The target is the mRNA interferase MazF from the Bacteroidota/Chlorobiota group.

Target sequence: MTKGKIILVPFPFDDFSGAKVRPAVCLTNEIGFYNHVVIAFISSQLPPSLEPTDVLIEKKSKDFKPTGLSVDSVIKLHKIVTIPKNLIKRQLGFLSTMQQTEIDKKLKILFDL

Starting nanobody, numbered sequentially along the chain: EVKLVESGGGLVQPGGSLRLSCAASGFIDLILLIGWYRQTPGKQRDLVADINRGDSTEYGDSVKGRFTISRDNTKNTVYLQMNSLKPEDTAVYYCAALVFDPDGPMYWGQGTQVTVSS

Modelled complex:
């Protein structure tokens, strides 16, 4: 079960020789026979103002340590991509139930539902 | 910049134990993942063990049950306890850190030699 996990994925996705990885959150569990997962990227660069669909993860929050992140971070829900599960390099951690509920609300905003 | 300094390598008999240390300095607040890789001549570096900020660990298959990674945050130091050493564990062991940085993939130490021979 992948939903709510914070993971590391290679970037660019199709450059296996590339050494760079990016944190992301799994928005779904495994989908279909080939185990695809929908993810959203996480950034350490906090903008002057957040987009309505940004989700802030603050280092001071008691929910922070289980995420495995190192600094204040923003989940950029509009930066969504589908990947095969086997592209995931490492699980860093996971979101709390409260953080996942906030994501659900902001996904409804993102998709105007 | 992150700087990593390994210590604790050496010569040990099969079945013996060794403890590696990796002291991290610089902009260490951005480290997501820190651990060890090892390399034998002519081969690529293989994961030995890593640990994240939440103390979640991963191990290479060949070292599971024999090696333990741990961390002392007050000293910004990561340790690798290596037990039941085999000749196949002979390698250069590199400390490595993955940083949450757009331009920085991984930072590497200079390596420490571990030799297991009878």
């Amino acid at each position: 079960m992948t939903k709510g996990k914070i993971i590391l994925v290679p970037f660019p996705f199709d450059d296996f020789s590339g050494a760079k990885v990016r944190p992301a959150v799994c928005l779904t569990n495994e989908i279909g026979f080939y185990n695809h997962v929908v993810i959203a990227f996480i950034s350490s660069q906090l903008p002057p103002s957040l987009e309505p669909t940004d989700v802030l993860i603050e280092k001071k929050s008691k929910d922070f340590k289980p995420t495995g992140l190192s600094v204040d971070s923003v989940i950029k829900l509009h930066k969504i991509v589908t990947i095969p599960k086997n592209l995931i390099k490492r699980q860093l951690g996971f979101l709390s139930t409260m953080q996942q509920t906030e994501i659900d609300k902001k996904l409804k905003i993102l998709f105007d539902l | 910049e992150v700087k990593l300094v390994e210590s604790g390598g050496g010569l040990v008999q099969p079945g013996g134990s060794l403890r590696l240390s990796c002291a991290a300095s610089g902009f260490i607040d951005l480290i997501l993942l820190i651990g060890w890789y090892r390399q034998t001549p002519g081969k690529q570096r293989d994961l030995v063990a890593d640990i994240n900020r939440g103390d979640s660990t991963e191990y290479g298959d060949s070292v599971k049950g024999r090696f333990t990674i741990s961390r002392d945050n007050t000293k910004n130091t990561v340790y690798l306890q290596m037990n039941s050493l085999k000749p196949e564990d002979t390698a250069v062991y590199y400390c490595a850190a993955l940083v949450f940085d757009p331009d920085g993939p991984m930072y590497w130490g200079q390596g420490t030699q571990v030799t297991v021979s009878s």

All structures and binding outcomes described here are computational predictions, not measurements.

When Leu98→Trp is introduced in the binder's CDR3, the prediction is improved binding. Leucine rests against MazF Leu8 and Val21, whereas tryptophan keeps Val21, leaves Leu8 and reaches Gly18 and Lys89. Binder Asn52 and Arg53 gain hydrogen bonds to the target backbone, while binder Asp55 loses its salt bridge to MazF Lys65. The larger ring may suit this surface, although the changes in CDR2 could also contribute. This design becomes the baseline, the best so far, on which further edits are made.

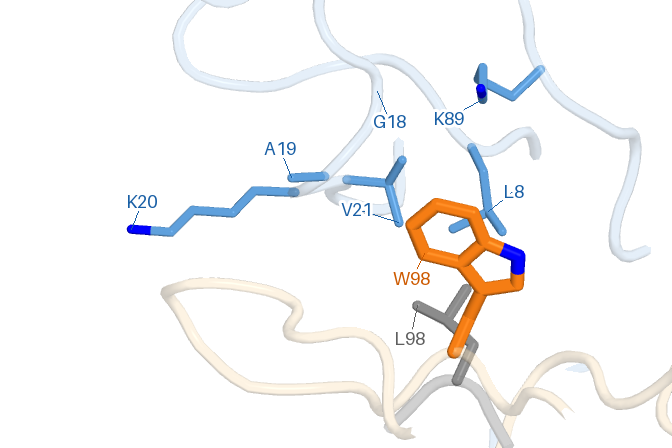
Leu98→Trp near MazF Leu8, Gly18, Val21 and Lys89, with the old side chain in gray, the new one in orange and target residues in blue. Only one of the repeated predictions is pictured each time, with dashes for its possible hydrogen bonds; the text counts only contacts that most of the models share.

Tested in CDR2, Ile51→Thr is predicted to come out level with the baseline. Both side chains only graze MazF Arg90. Binder Leu30 gains contact with MazF Val71, while binder Asn52 loses its hydrogen bond to the backbone of MazF Gln91, and such exchanges may cancel. Ile51 is retained.

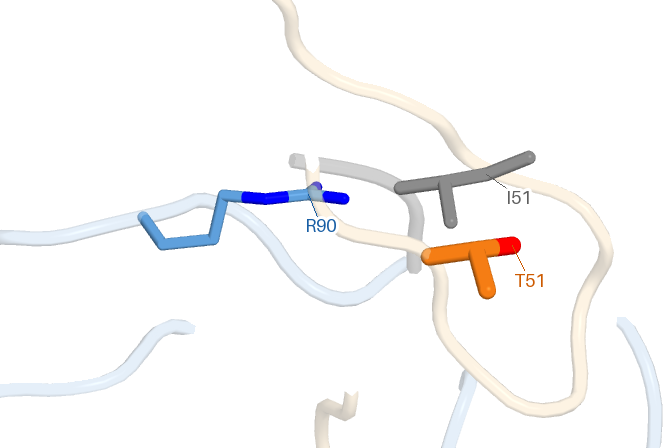
Ile51→Thr beside MazF Arg90.

The Pro102→Asp design, altered in CDR3, looks about equal to the baseline in the model. Like proline, aspartate makes a backbone hydrogen bond to MazF Arg22 and lies against Gln45. These contacts apparently do not require the proline ring, and the added charge forms no salt bridge. The edit is not carried forward.

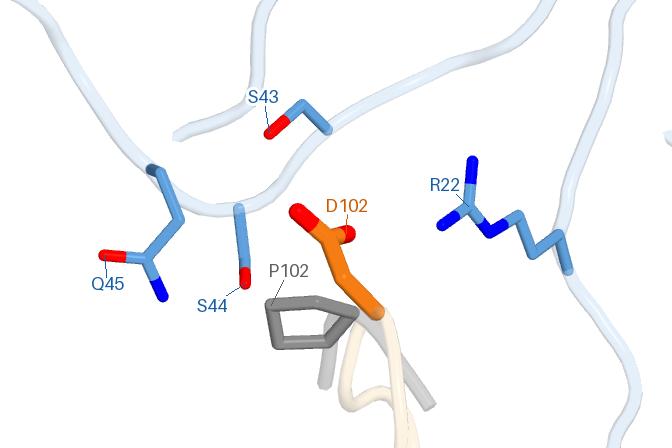
Pro102→Asp with MazF Arg22, Ser43, Ser44 and Gln45.

In silico, Ile31→His in CDR1 should sharply lower affinity for the target. Isoleucine makes only marginal contact with MazF Ser70, yet the histidine design cannot be placed reliably on the target. Direct contacts do not explain the loss. One possibility is that the hydrophobic side chain supports the shape of CDR1 in a way that a polar ring cannot. Ile31 stays.

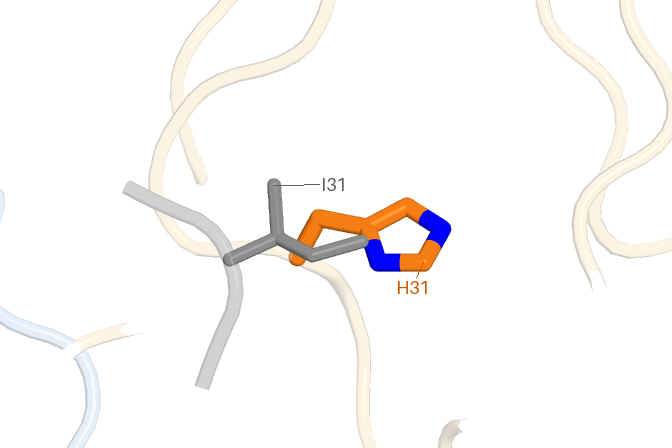
Ile31→His, with no target residue close enough to be drawn.

With Ser56→Thr in CDR2, the computed verdict is a severe impairment of binding. Serine hydrogen-bonds through its backbone to MazF Arg90, and with threonine no dependable complex is obtained. Threonine preserves the hydroxyl but adds a methyl branch close to the main chain, which may crowd the site or disfavor the required loop conformation. Ser56 is kept.

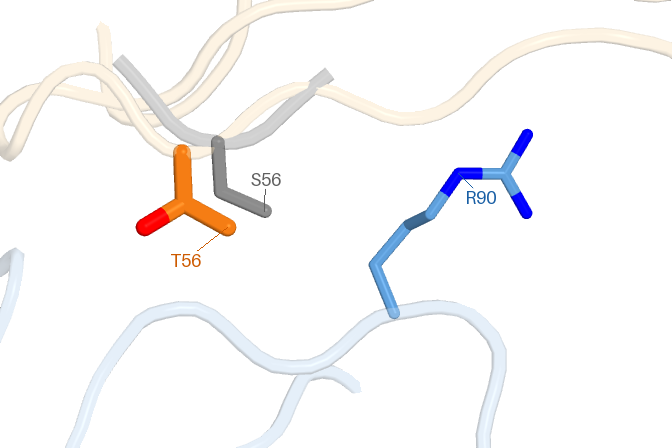
Ser56→Thr beside MazF Arg90.

Gly104→Asn in CDR3 is expected to come out ahead of the baseline. Glycine forms a main-chain hydrogen bond with the backbone of MazF Val21, whereas asparagine has no persistent target contact in this design. Elsewhere, binder Leu30 gains a backbone hydrogen bond to MazF Ser70, and binder Pro102 loses contact with MazF Gln45. The local contacts do not account for the gain, though replacing a flexible glycine may change how the loop settles. Asn104 joins Trp98 in the baseline.

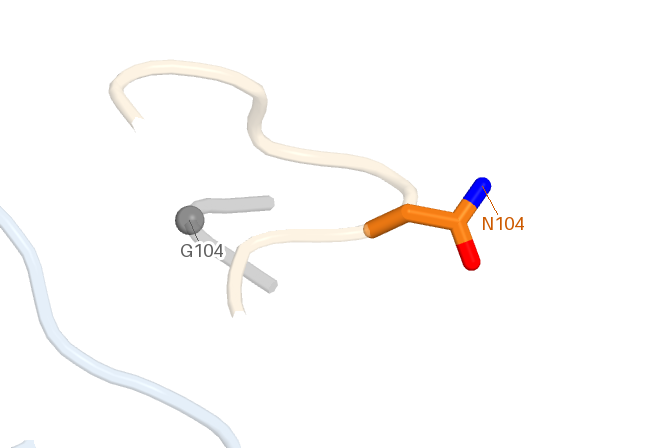
Gly104→Asn, with the old binder overlaid on the new pose and no target residue near enough to be drawn.

The Trp98→Leu reversion looks like a large step backward in predicted binding. In this baseline tryptophan lies against MazF Val21, and leucine contacts both Val21 and Leu8. In CDR2, however, Asn52 loses its bond to the MazF Gln91 backbone, and Asp50 and Arg53 lose packing against MazF Arg90 and Gly68, respectively. The advantage of tryptophan in this loop may therefore lie in how it seats the whole binder. Trp98 remains.

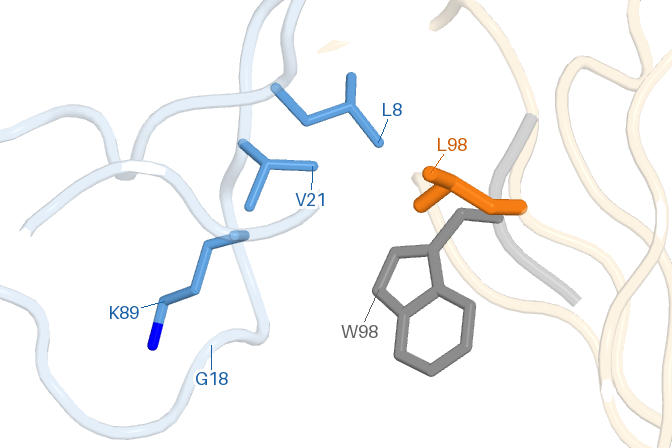
Trp98→Leu among MazF Leu8, Gly18, Val21 and Lys89.

By calculation, Arg53→Met in CDR2 should lower affinity. Arginine lies along MazF Gly68 and Ser70 and hydrogen-bonds to the backbone of Leu69, while methionine only brushes this target loop. Binder Phe100 also loses contact with MazF Leu69, although binder Asp55 regains its salt bridge to MazF Lys65. The target's exposed backbone probably favors a long hydrogen-bond donor, a role the methionine side chain cannot fill. The baseline keeps Arg53.

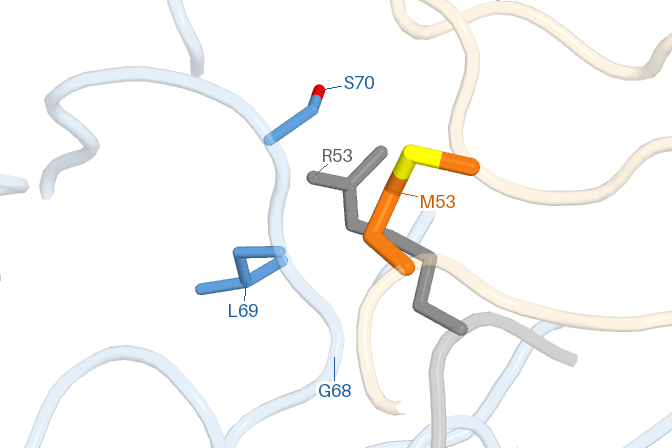
Arg53→Met against MazF Gly68, Leu69 and Ser70.

When Ile51→Thr is introduced again, now alongside Asn104, predicted binding is greatly impaired. Either residue still only skims MazF Arg90. As before, binder Asn52 loses its bond to MazF Gln91 and binder Arg53 its contact with MazF Gly68. This time the backbone hydrogen bond to MazF Ser70 also shifts from binder Leu30 to Asp29. These changes do not clearly explain the size of the drop, but an edit tolerated in one background is evidently costly in another. Ile51 is again retained.

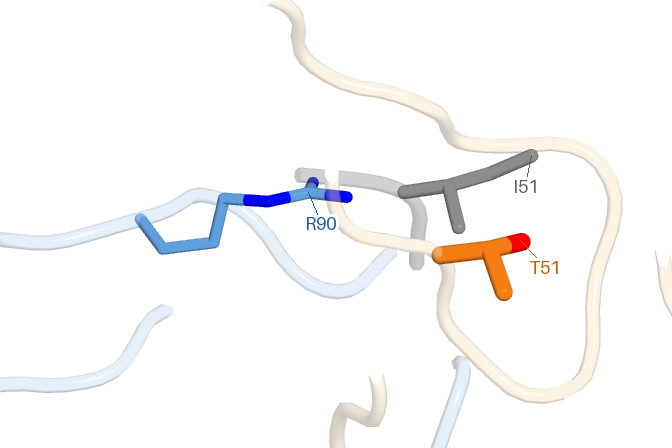
Ile51→Thr next to MazF Arg90.

Tested together in CDR3, Trp98→Gly, Pro102→Arg and Pro105→Thr are predicted to finish ahead of the baseline. Glycine gives up most of the contact with MazF Val21. Arg102 leans on MazF Gln45, where proline only grazed Ser44, and position 105 remains at the fringe near MazF Ala19. Binder Leu33 and Phe100 gain contacts with MazF Leu8 and Val71, respectively, and binder Tyr37 hydrogen-bonds to MazF Lys89. Removing the bulky ring may let neighboring residues approach, but no single edit can be credited. All three enter the baseline.

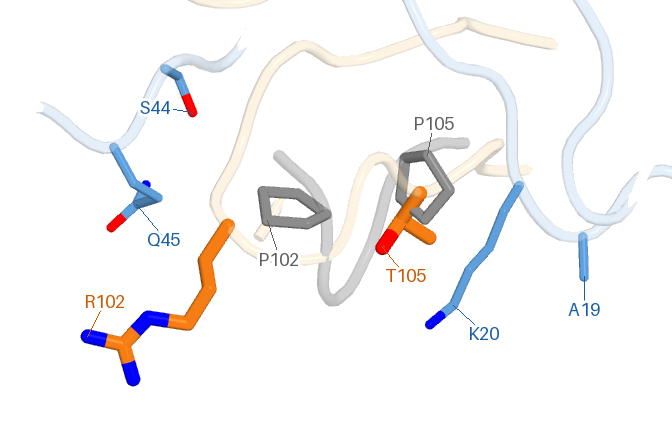
Pro102→Arg and Pro105→Thr with MazF Ala19, Lys20, Ser44 and Gln45.

The Leu30→Lys design, altered in CDR1, appears neutral for predicted binding. Lysine preserves the backbone hydrogen bond to MazF Ser70 and adds contact with Val71. A main-chain bond can survive a change of side chain, and the hydrocarbon stem of lysine plausibly stands in for leucine. The baseline is unchanged.

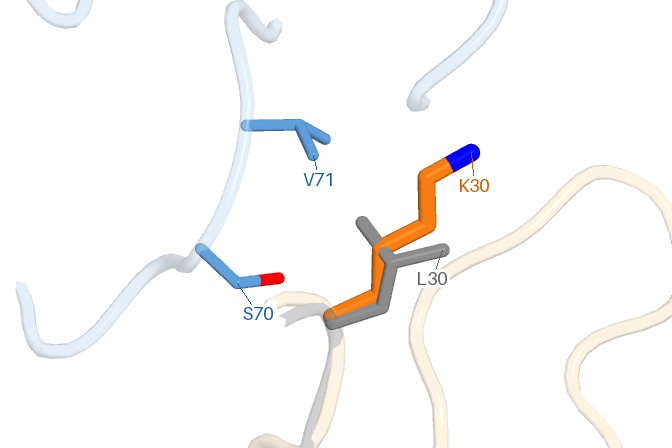
Leu30→Lys beside MazF Ser70 and Val71.

In the model, Leu30→Asp should reduce affinity substantially. Leucine supports the backbone bond to MazF Ser70, but the aspartate design has no credible bound arrangement. Since lysine is tolerated, charge as such is unlikely to be the cause. A short side chain holding a negative charge near the main chain may be poorly suited to the vicinity of hydrophobic MazF Val71. Leu30 stays.

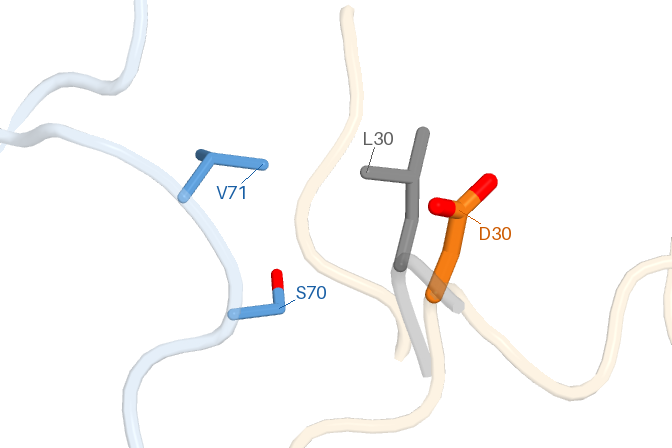
Leu30→Asp beside MazF Ser70 and Val71.

If Phe100→Val is introduced in CDR3, the expected result is a major loss of binding. Phenylalanine sits among MazF Pro23, Ile42, Ser43, Ser44, Leu69 and Val71, and with valine the position of the binder becomes uncertain. Valine is also hydrophobic, but it is probably too short to span the surface that the aromatic ring covers. Phe100 is retained.

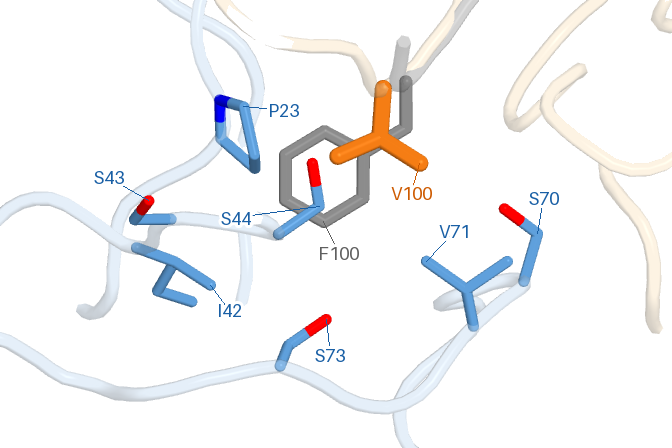
Phe100→Val among MazF Pro23, Ile42, Ser43, Ser44 and Val71.

Met106→Val in CDR3 is computed to rank above the baseline. Methionine contacts MazF Gly18, Ala19, Val21 and Lys89 and shares a backbone hydrogen bond with Ala19. Valine rests only against MazF Ala19 and Lys20. CDR1 also rearranges, with binder Leu30 reaching MazF Val71 and binder Leu32 moving from MazF Leu69 and Leu92 to Leu8. The smaller local footprint does not explain the gain, although a compact, branched residue may steady this end of the loop. Val106 is carried forward.

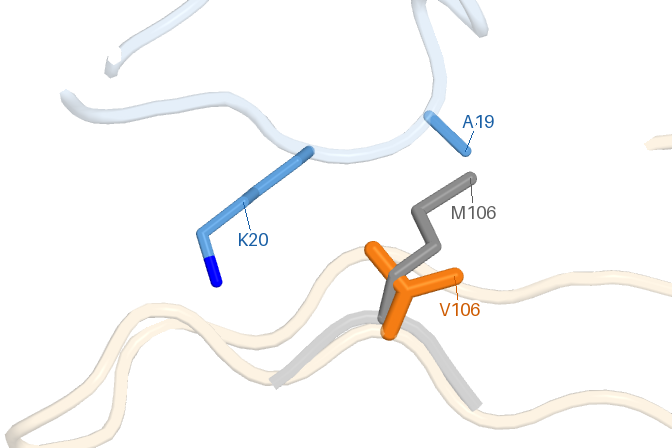
Met106→Val near MazF Ala19 and Lys20, with the old binder overlaid on the new pose.

The Gly98→Leu design looks like an improvement in modelled binding. Glycine scarcely reaches MazF Ala19, whereas leucine covers the hydrophobic strand residues Leu8 and Val21. Binder Leu32 returns to MazF Leu69 and Leu92, and binder Leu30 recovers its backbone bond to MazF Ser70. Leucine probably fills space that glycine leaves open. Its earlier disadvantage was relative to tryptophan and in a different CDR3, so the results are compatible. Leu98 is adopted.

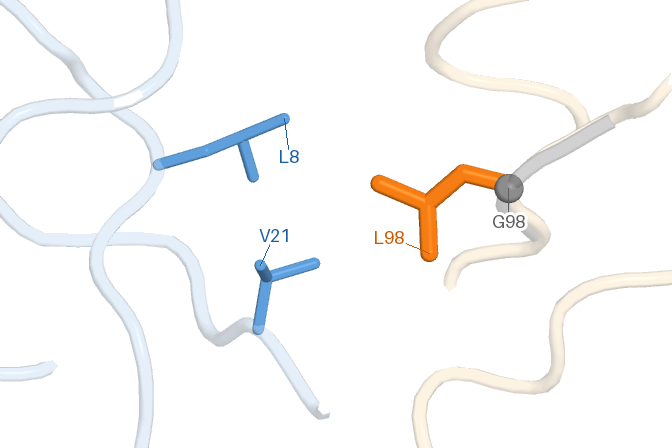
Gly98→Leu against MazF Leu8 and Val21, with the old binder overlaid on the new pose.

In silico, the combination of Leu30→Gly, Glu58→Phe and Asn104→Phe should greatly weaken affinity. In the baseline, Leu30 in CDR1 engages MazF Ser70 and Val71, Glu58 in CDR2 forms a salt bridge with MazF Arg90, and Asn104 in CDR3 now hydrogen-bonds to the backbone of MazF Val21. The edited binder yields no trustworthy complex. Losing a hydrophobic contact, a charge pair or a polar bond could each matter, and their effects cannot be separated. None of these edits is kept.

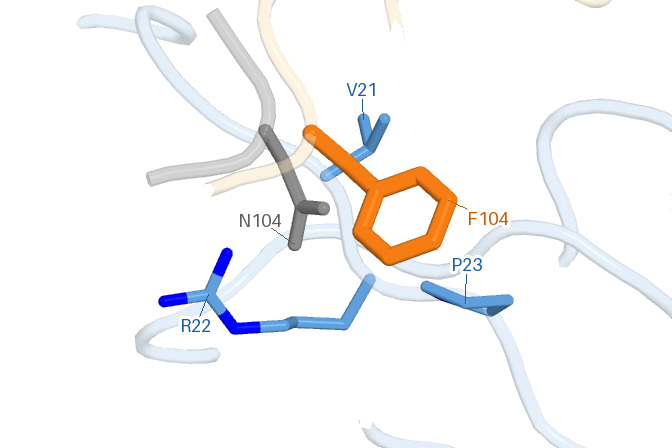
Asn104→Phe with MazF Val21, Arg22 and Pro23.

The best design overall is the baseline reached with Gly98→Leu. It is predicted to bind far better than the starting nanobody, and its interface is modelled with confidence. Its net edits are Pro102→Arg, Gly104→Asn, Pro105→Thr and Met106→Val, all in CDR3, with position 98 back at leucine.

Final sequence: EVKLVESGGGLVQPGGSLRLSCAASGFIDLILLIGWYRQTPGKQRDLVADINRGDSTEYGDSVKGRFTISRDNTKNTVYLQMNSLKPEDTAVYYCAALVFDRDNTVYWGQGTQVTVSS

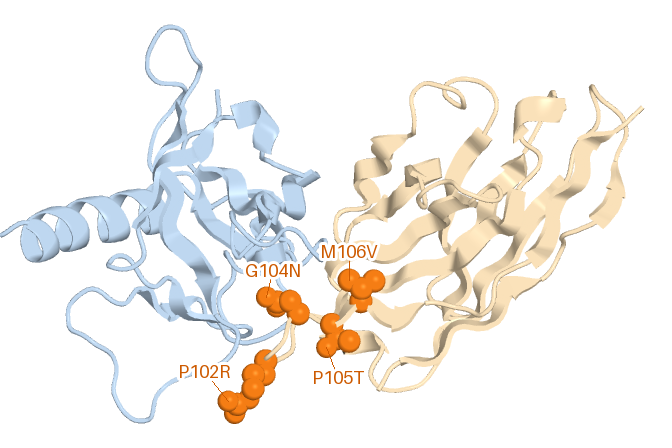
The whole final complex, with MazF in pale blue, the binder in pale orange and side chains that differ from the start as orange spheres.

Against MazF, the predictions favor a binder with hydrophobic contacts supported by polar ones. A large aromatic residue at binder position 100 covers the target surface around Pro23, Ile42, Leu69 and Val71, and binder Leu32 adds contact with MazF Leu69 and Leu92. Position 98 is best served by a sizeable hydrophobic residue facing MazF Val21: as single edits, tryptophan outranks leucine and leucine outranks glycine, though tryptophan is untested in the final loop. Position 30 accepts leucine or lysine beside MazF Val71. In CDR2, the favored arrangement has acidic Asp50 and Glu58 and a small Ser56 around MazF Arg90, with Asn52 and Arg53 hydrogen-bonding to the target backbone. In CDR3, Asn104 and Val106 are each favored individually, while Arg102 and Thr105 are supported only as part of a combination.

The predictions argue against valine at binder position 100, aspartate at 30, histidine at 31, methionine at 53, threonine at 56 and, once Asn104 is present, threonine at 51. They also disfavor the joint replacement of Leu30 by glycine and of Glu58 and Asn104 by phenylalanine. Binder Ile31 and Ile51 hardly meet the target, yet the predictions favor preserving both.